# A nanobody against a DUF4258 protein

The target is a DUF4258 domain-containing protein from Eubacteriales, possibly a single domain of a longer chain. The site combines its N-terminal loop and helix with neighboring β-strands, offering exposed backbone and hydrophobic side chains amid charged ones.

Target sequence: MENDILQEITRITRENGFRLTGHARDQMTARKLNTSLVKDILLNPRRLIRVDCRENDTYYKIQGGRFNRKLAVVIKDKVIVVTVM

Starting nanobody: QVQLQESGGGLVQAGGSLRLSCAASGRTSSTAIYGWFRQAPGKEREFVAAVFVSLGTTYYADSVKGRFTISRDNAKNTVFLQMNSLKPEDTAVYYCAGASSVERIDRPEEYDYWGKGTQVTVSS

Predicted structure:
Amino acid sequence: MENDILQEITRITRENGFRLTGHARDQMTARKLNTSLVKDILLNPRRLIRVDCRENDTYYKIQGGRFNRKLAVVIKDKVIVVTVM
Amino acid sequence: QVQLQESGGGLVQAGGSLRLSCAASGRTSSTAIYGWFRQAPGKEREFVAAVFVSLGTTYYADSVKGRFTISRDNAKNTVFLQMNSLKPEDTAVYYCAGASSVERIDRPEEYDYWGKGTQVTVSS
């Protein structure tokens, strides 16, 4: 289950980039995290925790990077980070 | 509310093929995954195959990998299970299932919507 979806998230990040929502930026500010941490997770994901679908948007909760933190992302033409945990 | 309706079951000789269909109707925009499960008499419902809606990635139980193919028709909200090289041990009621949220794709309790099932019988 995990590898195919995680590999797609990484591929899209490399090819098309990512962006953060305002909510995700606020969470990063509150936790004193920077964009390099988010990129590290997107390029080095370790686990797909959960897939949720709501109103045609599919949310992927992933975990990874050097600090094993979690993100929630939506995939459009690029990866949209909606939550930083 | 999502309604699932299976079709295409029947009797087939060992080595034969059968294609199951699962028509999804209702509010399907919140479905993340569709799956096929099967249940033989006296056994628990077991995972067969799944397809994620958004990325189209597919997963199979080891017992059917290479013989069965799950696919989805983008236009019709229909999920298919192509079953080739059928064996007597594939005899079961086959169920289509769907979920809006999933952690473990092979667990029946993860799935929110279920069809009524279609019987597949493989004779020697």

Residues are numbered sequentially along each chain, without an antibody numbering scheme. All structures here are computed models, and every binding outcome is a prediction drawn from them rather than a measurement.

In the starting complex, the binder's CDR3 pairs with a target strand: S100 and V102 make backbone hydrogen bonds to target C53 and V51, while S101 hydrogen-bonds to target R50 and D52. In CDR2, F52 and L55 cover a patch including target I5, V51, Y60 and I75. In CDR1, A32 rests on target C53. Each step mutates the running best and is compared with it.

## CDR3 and the target's N-terminus

In step 1, E103R leaves predicted binding about the same, and the starting design stays the running best. Binder E103 forms a salt bridge with target R50, whereas arginine puts a like charge there. Both pack against R50, which suggests that the charge pairing contributes little.

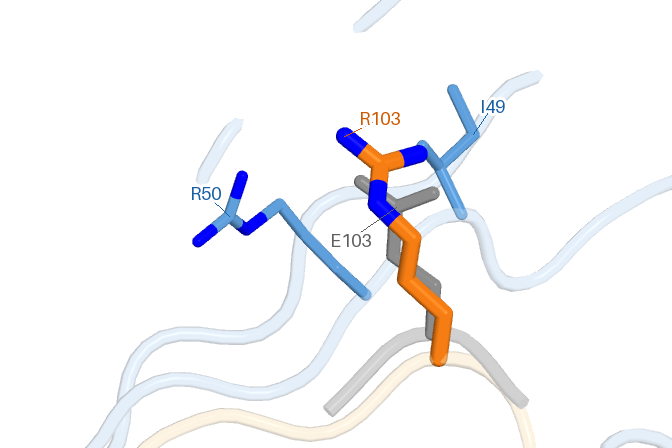
E103R beside target I49 and R50, with the old side chain gray, the new one orange and target residues blue. Dashes in these pictures mark polar contacts in a single prediction; the discussion ignores those that don't recur across predictions.

Step 2, S30R+F52Y+E103R+I105H, is predicted to improve binding and becomes the running best. Where binder S30 only grazes target C53, R30 forms a salt bridge with target E55, to which binder S29 now hydrogen-bonds. Y52 keeps the phenylalanine's packing on target I5 and V51 and adds a hydrogen bond to E2. H105 trades packing on target M1 for packing and hydrogen bonding with E2, and R103 again lies against R50. The new polar contacts may help, but no single mutation can be credited.

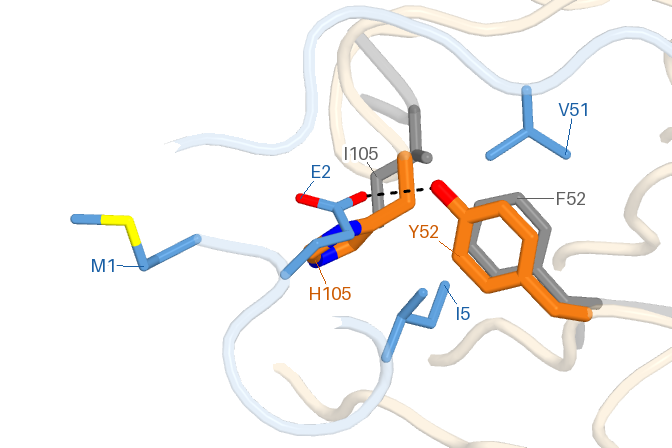
F52Y and I105H with target M1, E2, I5 and V51.

## CDR1 and the surface around target C53

T31L, in step 3, ranks about level with the running best and is not kept. Leucine, like threonine, only brushes target C53, so its larger hydrophobic surface seems to go unused. The bonds from binder S29 and R30 to target E55 disappear, as does that from binder Y59 to the target's E2 backbone, at no evident cost.

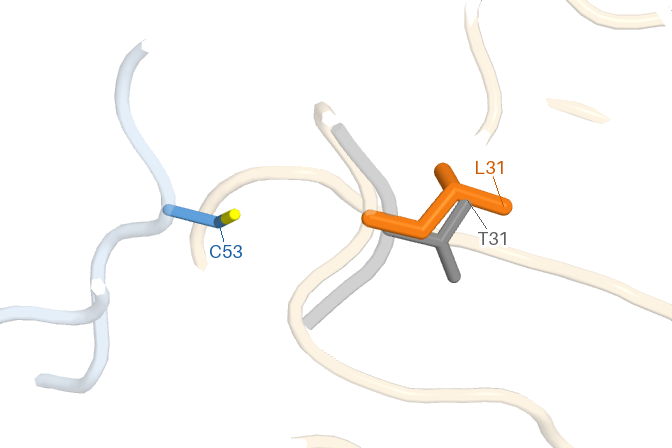
T31L next to target C53.

Step 4 tries S29D, with no appreciable change in predicted binding, and serine stays. Binder S29 hydrogen-bonds to target E55, while D29 instead makes a backbone-to-backbone bond with N56. Binder Y59 again loses its bond to target E2. One peripheral contact appears to substitute for another.

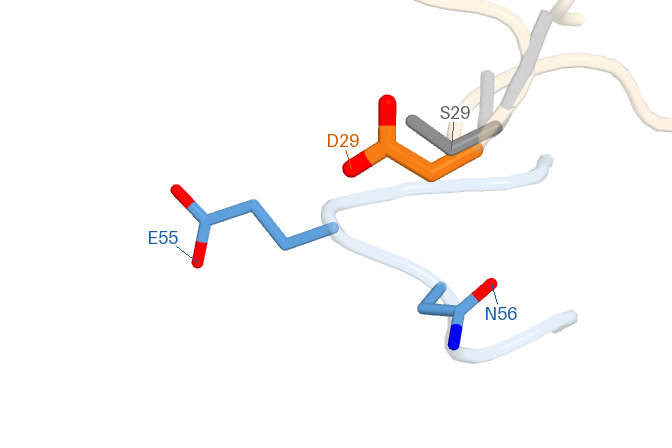
S29D with target E55 and N56.

S29T, in step 5, also ranks about the same and is set aside. Threonine retains a hydroxyl but makes only glancing contact with target C53 and E55, and binder Y59 once more releases target E2. The serine's hydrogen bond therefore looks dispensable.

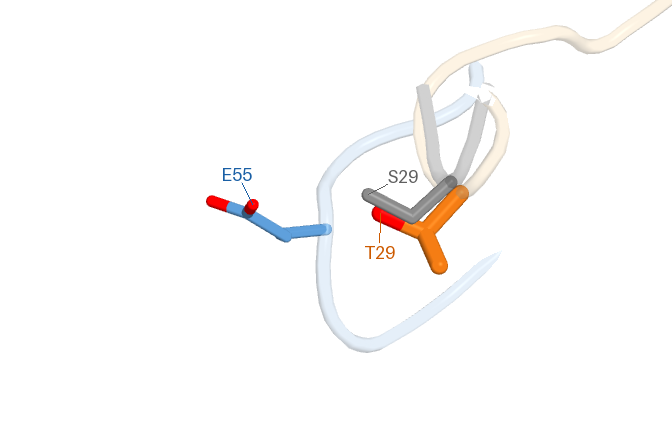
S29T beside target E55.

Step 6, R30S+T31V+A32P+Y52D, ranks far lower and is discarded. No reliable pose emerges, so only the former contacts can be examined. Binder R30 gives up the charge that pairs with target E55, T31 has little contact to lose, and proline constrains the backbone where A32 meets target C53. Aspartate replaces the Y52 ring with a charge facing hydrophobic target I5 and V51, a plausible but unisolated cause.

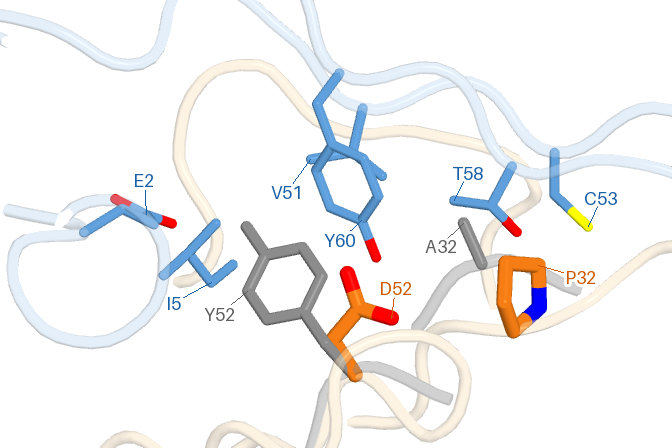
Y52D and A32P, laid onto the earlier design's pose, with target E2, I5, V51, C53, T58 and Y60.

In step 7, R30N+S54G+Y59F+S101D is predicted to impair binding severely and is dropped. Its placement on the target is uncertain. The mutations remove the charge of binder R30, the S54 hydroxyl that bonds to target Y60, and the hydroxyl of Y59, which lies along the backbone of target E2, D4 and I5. They also put a carboxylate where binder S101 bonds to target R50 and acidic D52. Any of these could contribute.

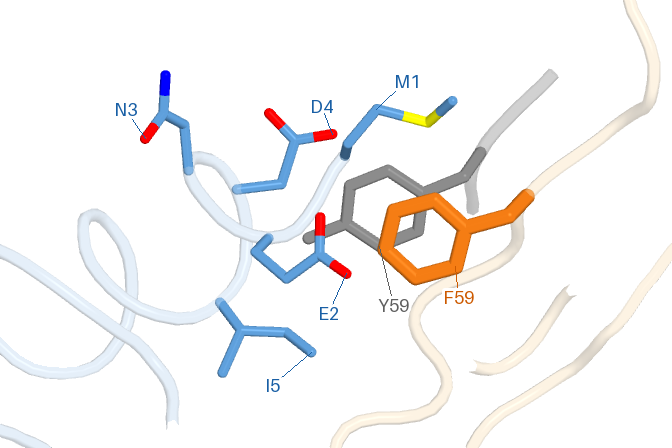
Y59F beside target M1, E2, N3, D4 and I5.

A32I, in step 8, is predicted to strengthen binding and becomes the running best. Alanine reaches only target C53, whereas isoleucine packs on V51, C53 and T58, probably filling space that a methyl group leaves open. Nearby, binder R30 settles on target C53, while binder T57 gains contact with target N3 and Y59 bonds to target D4. The links from binder S29 and R30 to target E55, and from Y52 to target E2, are lost, so the improvement does not need them.

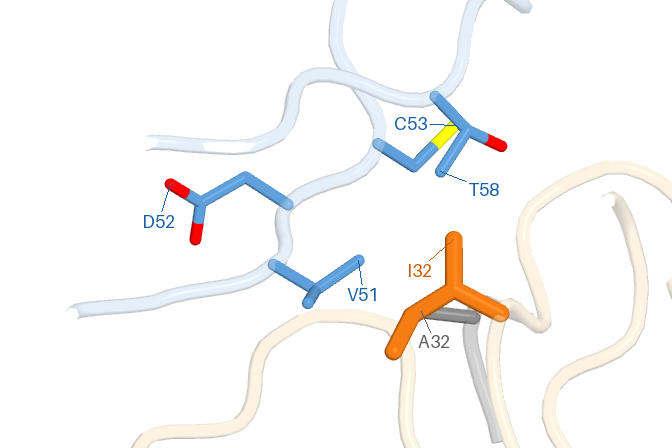
A32I with target V51, D52, C53 and T58.

## CDR2 and the face of the target's sheet

Step 9 makes Y52L, which ranks far lower and is not adopted. Binder Y52 packs on target I5 and V51, but the leucine variant has no dependable pose. Since both phenylalanine and tyrosine sit on this patch, it seems to need the reach and flat face of an aromatic ring, beyond hydrophobicity alone.

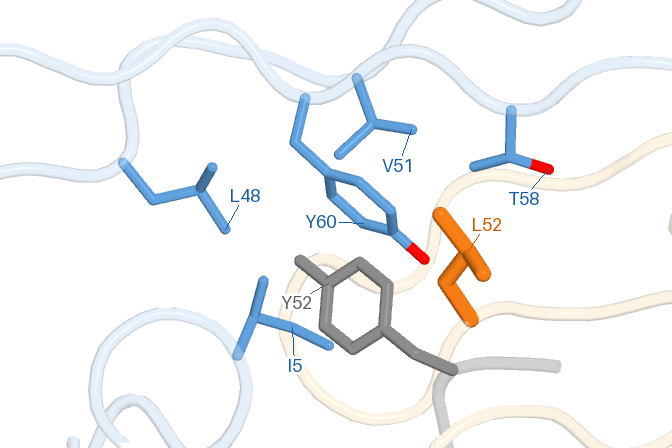
Y52L with target I5, L48, V51, T58 and Y60.

S54D, in step 10, ranks higher and is carried forward as the running best. By now binder S54 packs on target T58 without its earlier hydrogen bond to Y60. Aspartate packs on both and restores that bond, its short carboxylate being a natural acceptor for a tyrosine hydroxyl. This apparently outweighs the loss of contacts from binder L55, T57 and Y59 to target I5, N3 and D4, respectively.

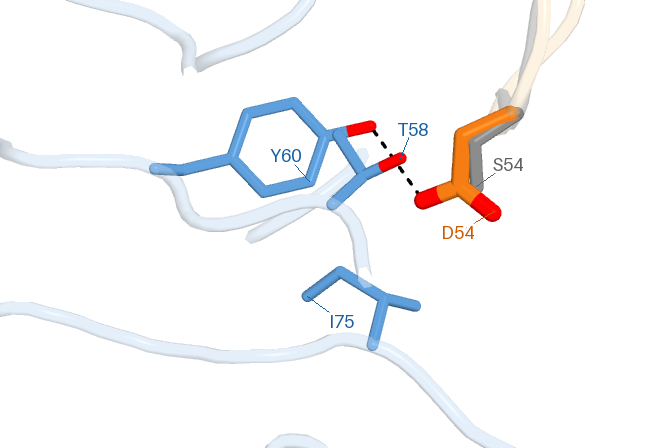
S54D with target T58, Y60 and I75.

With D54F, step 11 is predicted to weaken binding sharply, so aspartate stays. Phenylalanine still packs on target T58 but loses both the packing and the hydrogen bond with Y60. Binder L55 also moves from target I75 to I5, suggesting that the ring disturbs the seating of the loop.

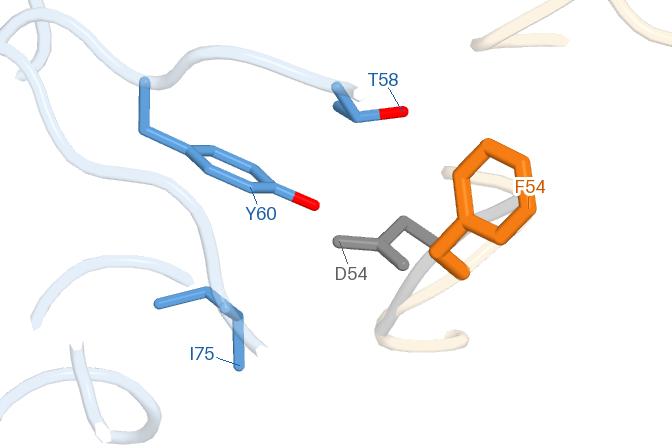
D54F with target T58, Y60 and I75.

D54R, in step 12, ranks lower and is also rejected. In place of the aspartate's close fit, arginine merely skims target T58, Y60, I75 and K76. Its length may prevent it from settling here, and its charge is a poor match for the nearby lysine.

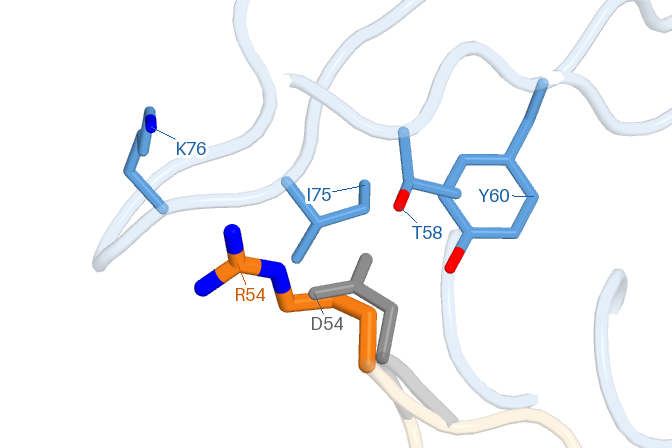
D54R with target T58, Y60, I75 and K76.

Step 13, R30S+Y52L+T57S+R103Y, is predicted to impair binding greatly and leaves the running best in place. The model cannot position this variant with confidence. Beforehand, binder R30 packs on target C53 and bonds to its backbone, Y52 covers target I5 and V51, T57 packs on target D4 and I5, and R103 lies on target R50. Y52L alone has a similar effect in step 9, so little can be learned about the other mutations.

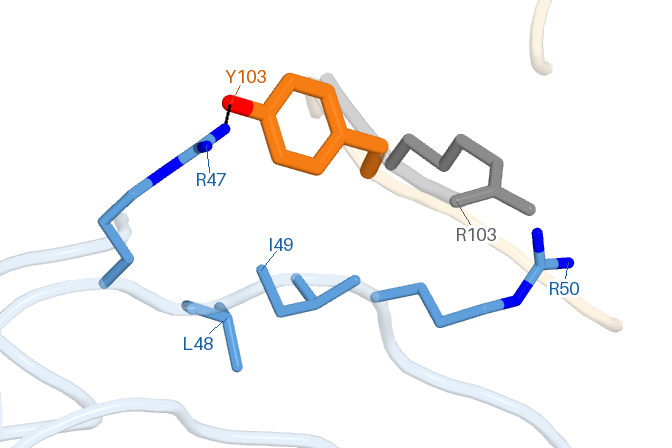
R103Y beside target R47, L48, I49 and R50.

## The N-terminal helix and the neighboring strands

In step 14, S29G+T57D+T58N+V102M ranks far lower and is abandoned, with no trustworthy pose to inspect. Binder S29 has only light contacts to lose, but binder T58 hydrogen-bonds to target E2, and V102 pairs with the backbone of target V51. Aspartate at binder position 57 would face acidic target D4, making repulsion one possible cause among several.

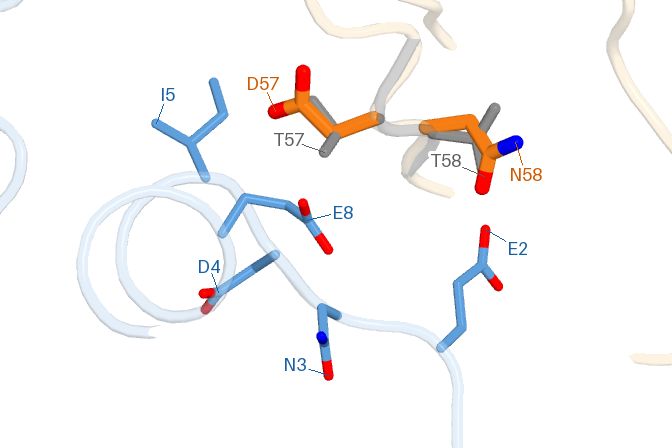
T57D and T58N, laid onto the earlier design's pose, with target E2, N3, D4, I5 and E8.

S101Y, in step 15, is predicted to weaken binding greatly and is not retained. Binder S101 hydrogen-bonds to target R50 and D52, whereas tyrosine bonds to N3 and packs on L48 in a shifted pose. Binder Y52 and T57 find new partners in target D4 and E8, but R30 leaves target C53 and I32 leaves target V51. The ring is probably too large for the serine's place along the paired strands.

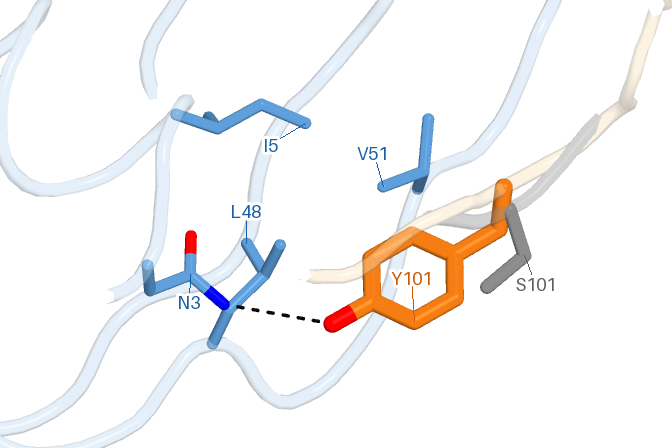
S101Y, with the old binder laid onto the new pose, near target N3, I5, L48 and V51.

Step 16, R30A+D54E+T57N+S101I, ranks far lower, and the running best stands. The pose shifts here too. Binder A30 scarcely reaches target C53, E54 bonds to target T58 instead of Y60, and N57 turns from target D4 and I5 to E8. I101 packs on target V51 without the serine's hydrogen bonds. Binder Y52 and R103 gain bonds to target D4, but I32 loses its packing on target V51, C53 and T58. The shift echoes step 15, although position 101 cannot be singled out.

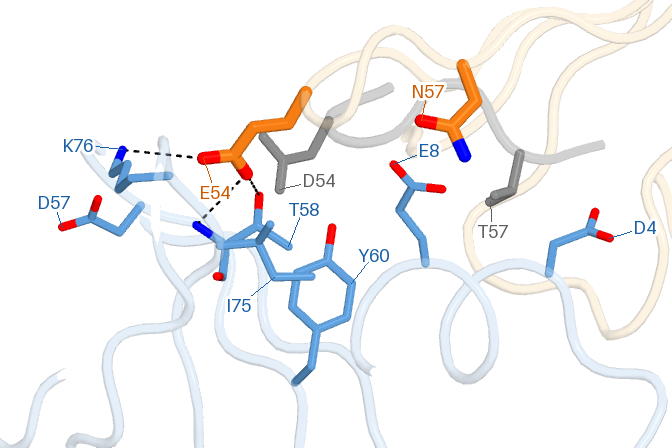
D54E and T57N with target D4, E8, D57, T58, Y60, I75 and K76.

T57G, in step 17, is predicted to impair binding, so threonine remains. Binder T57 packs on target D4 and I5, while glycine makes only faint contact with N3 and I5. Binder L55 gains packing on target I5, and binder T58 bonds to the target's N3 backbone. These gains seem not to offset the missing side chain and a potentially looser loop.

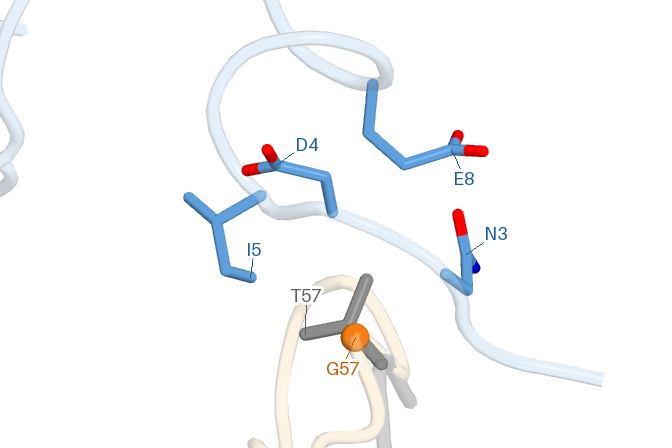
T57G with target N3, D4, I5 and E8.

Step 18, D54W, ranks far lower and is not kept. Tryptophan packs on and hydrogen-bonds to target T58, and binder L55 gains contact with target I5, but the aspartate's contacts with target Y60 vanish. As with phenylalanine and arginine, added bulk appears unable to replace them.

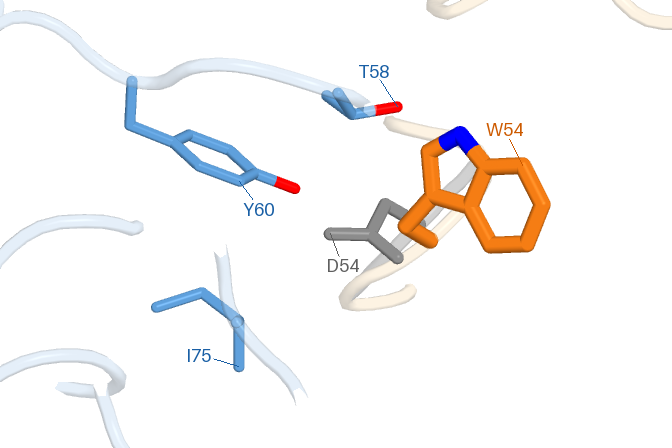
D54W with target T58, Y60 and I75.

## The complete interface

The best design overall comes from step 10 and carries S30R+A32I+F52Y+S54D+E103R+I105H. It ranks far higher than the start, and its interface is modeled with confidence.

Final nanobody: QVQLQESGGGLVQAGGSLRLSCAASGRTSRTIIYGWFRQAPGKEREFVAAVYVDLGTTYYADSVKGRFTISRDNAKNTVFLQMNSLKPEDTAVYYCAGASSVRRHDRPEEYDYWGKGTQVTVSS

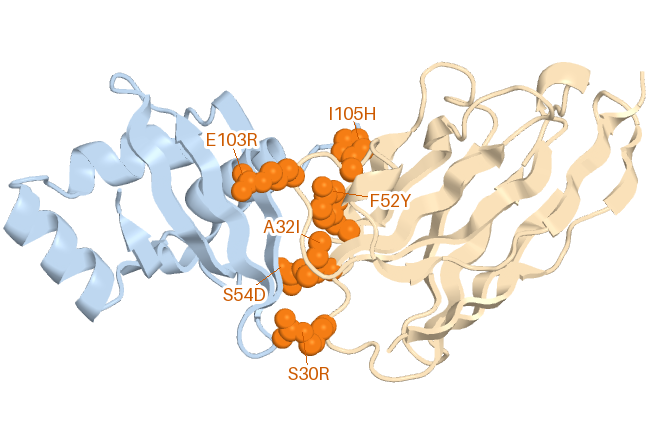
The final complex, with the target pale blue, the binder pale orange and side chains that differ from the start as orange spheres.

The predictions favor a binder whose CDR3 pairs its backbone with target V51 and C53, with a small hydroxyl side chain at position 101 bonding to target R50 and D52. Beside this, they favor isoleucine at binder position 32 to cover target V51, C53 and T58, and an aromatic ring at 52 on target I5 and V51. Position 54 is best served by a short hydrogen-bond acceptor for target Y60, with aspartate the best tried, and threonine at 57 supplies packing on target D4 and I5. Binder R30 on target C53 and L55 on target E8, Y60 and I75 extend the interface, though neither is tested alone.

Binder positions 29, 31 and 103 tolerate the single mutations tried, and the salt bridges to target R50 and E55 appear optional. The predictions argue against bulky side chains at binder positions 54 and 101, leucine in place of the ring at 52, and glycine at 57.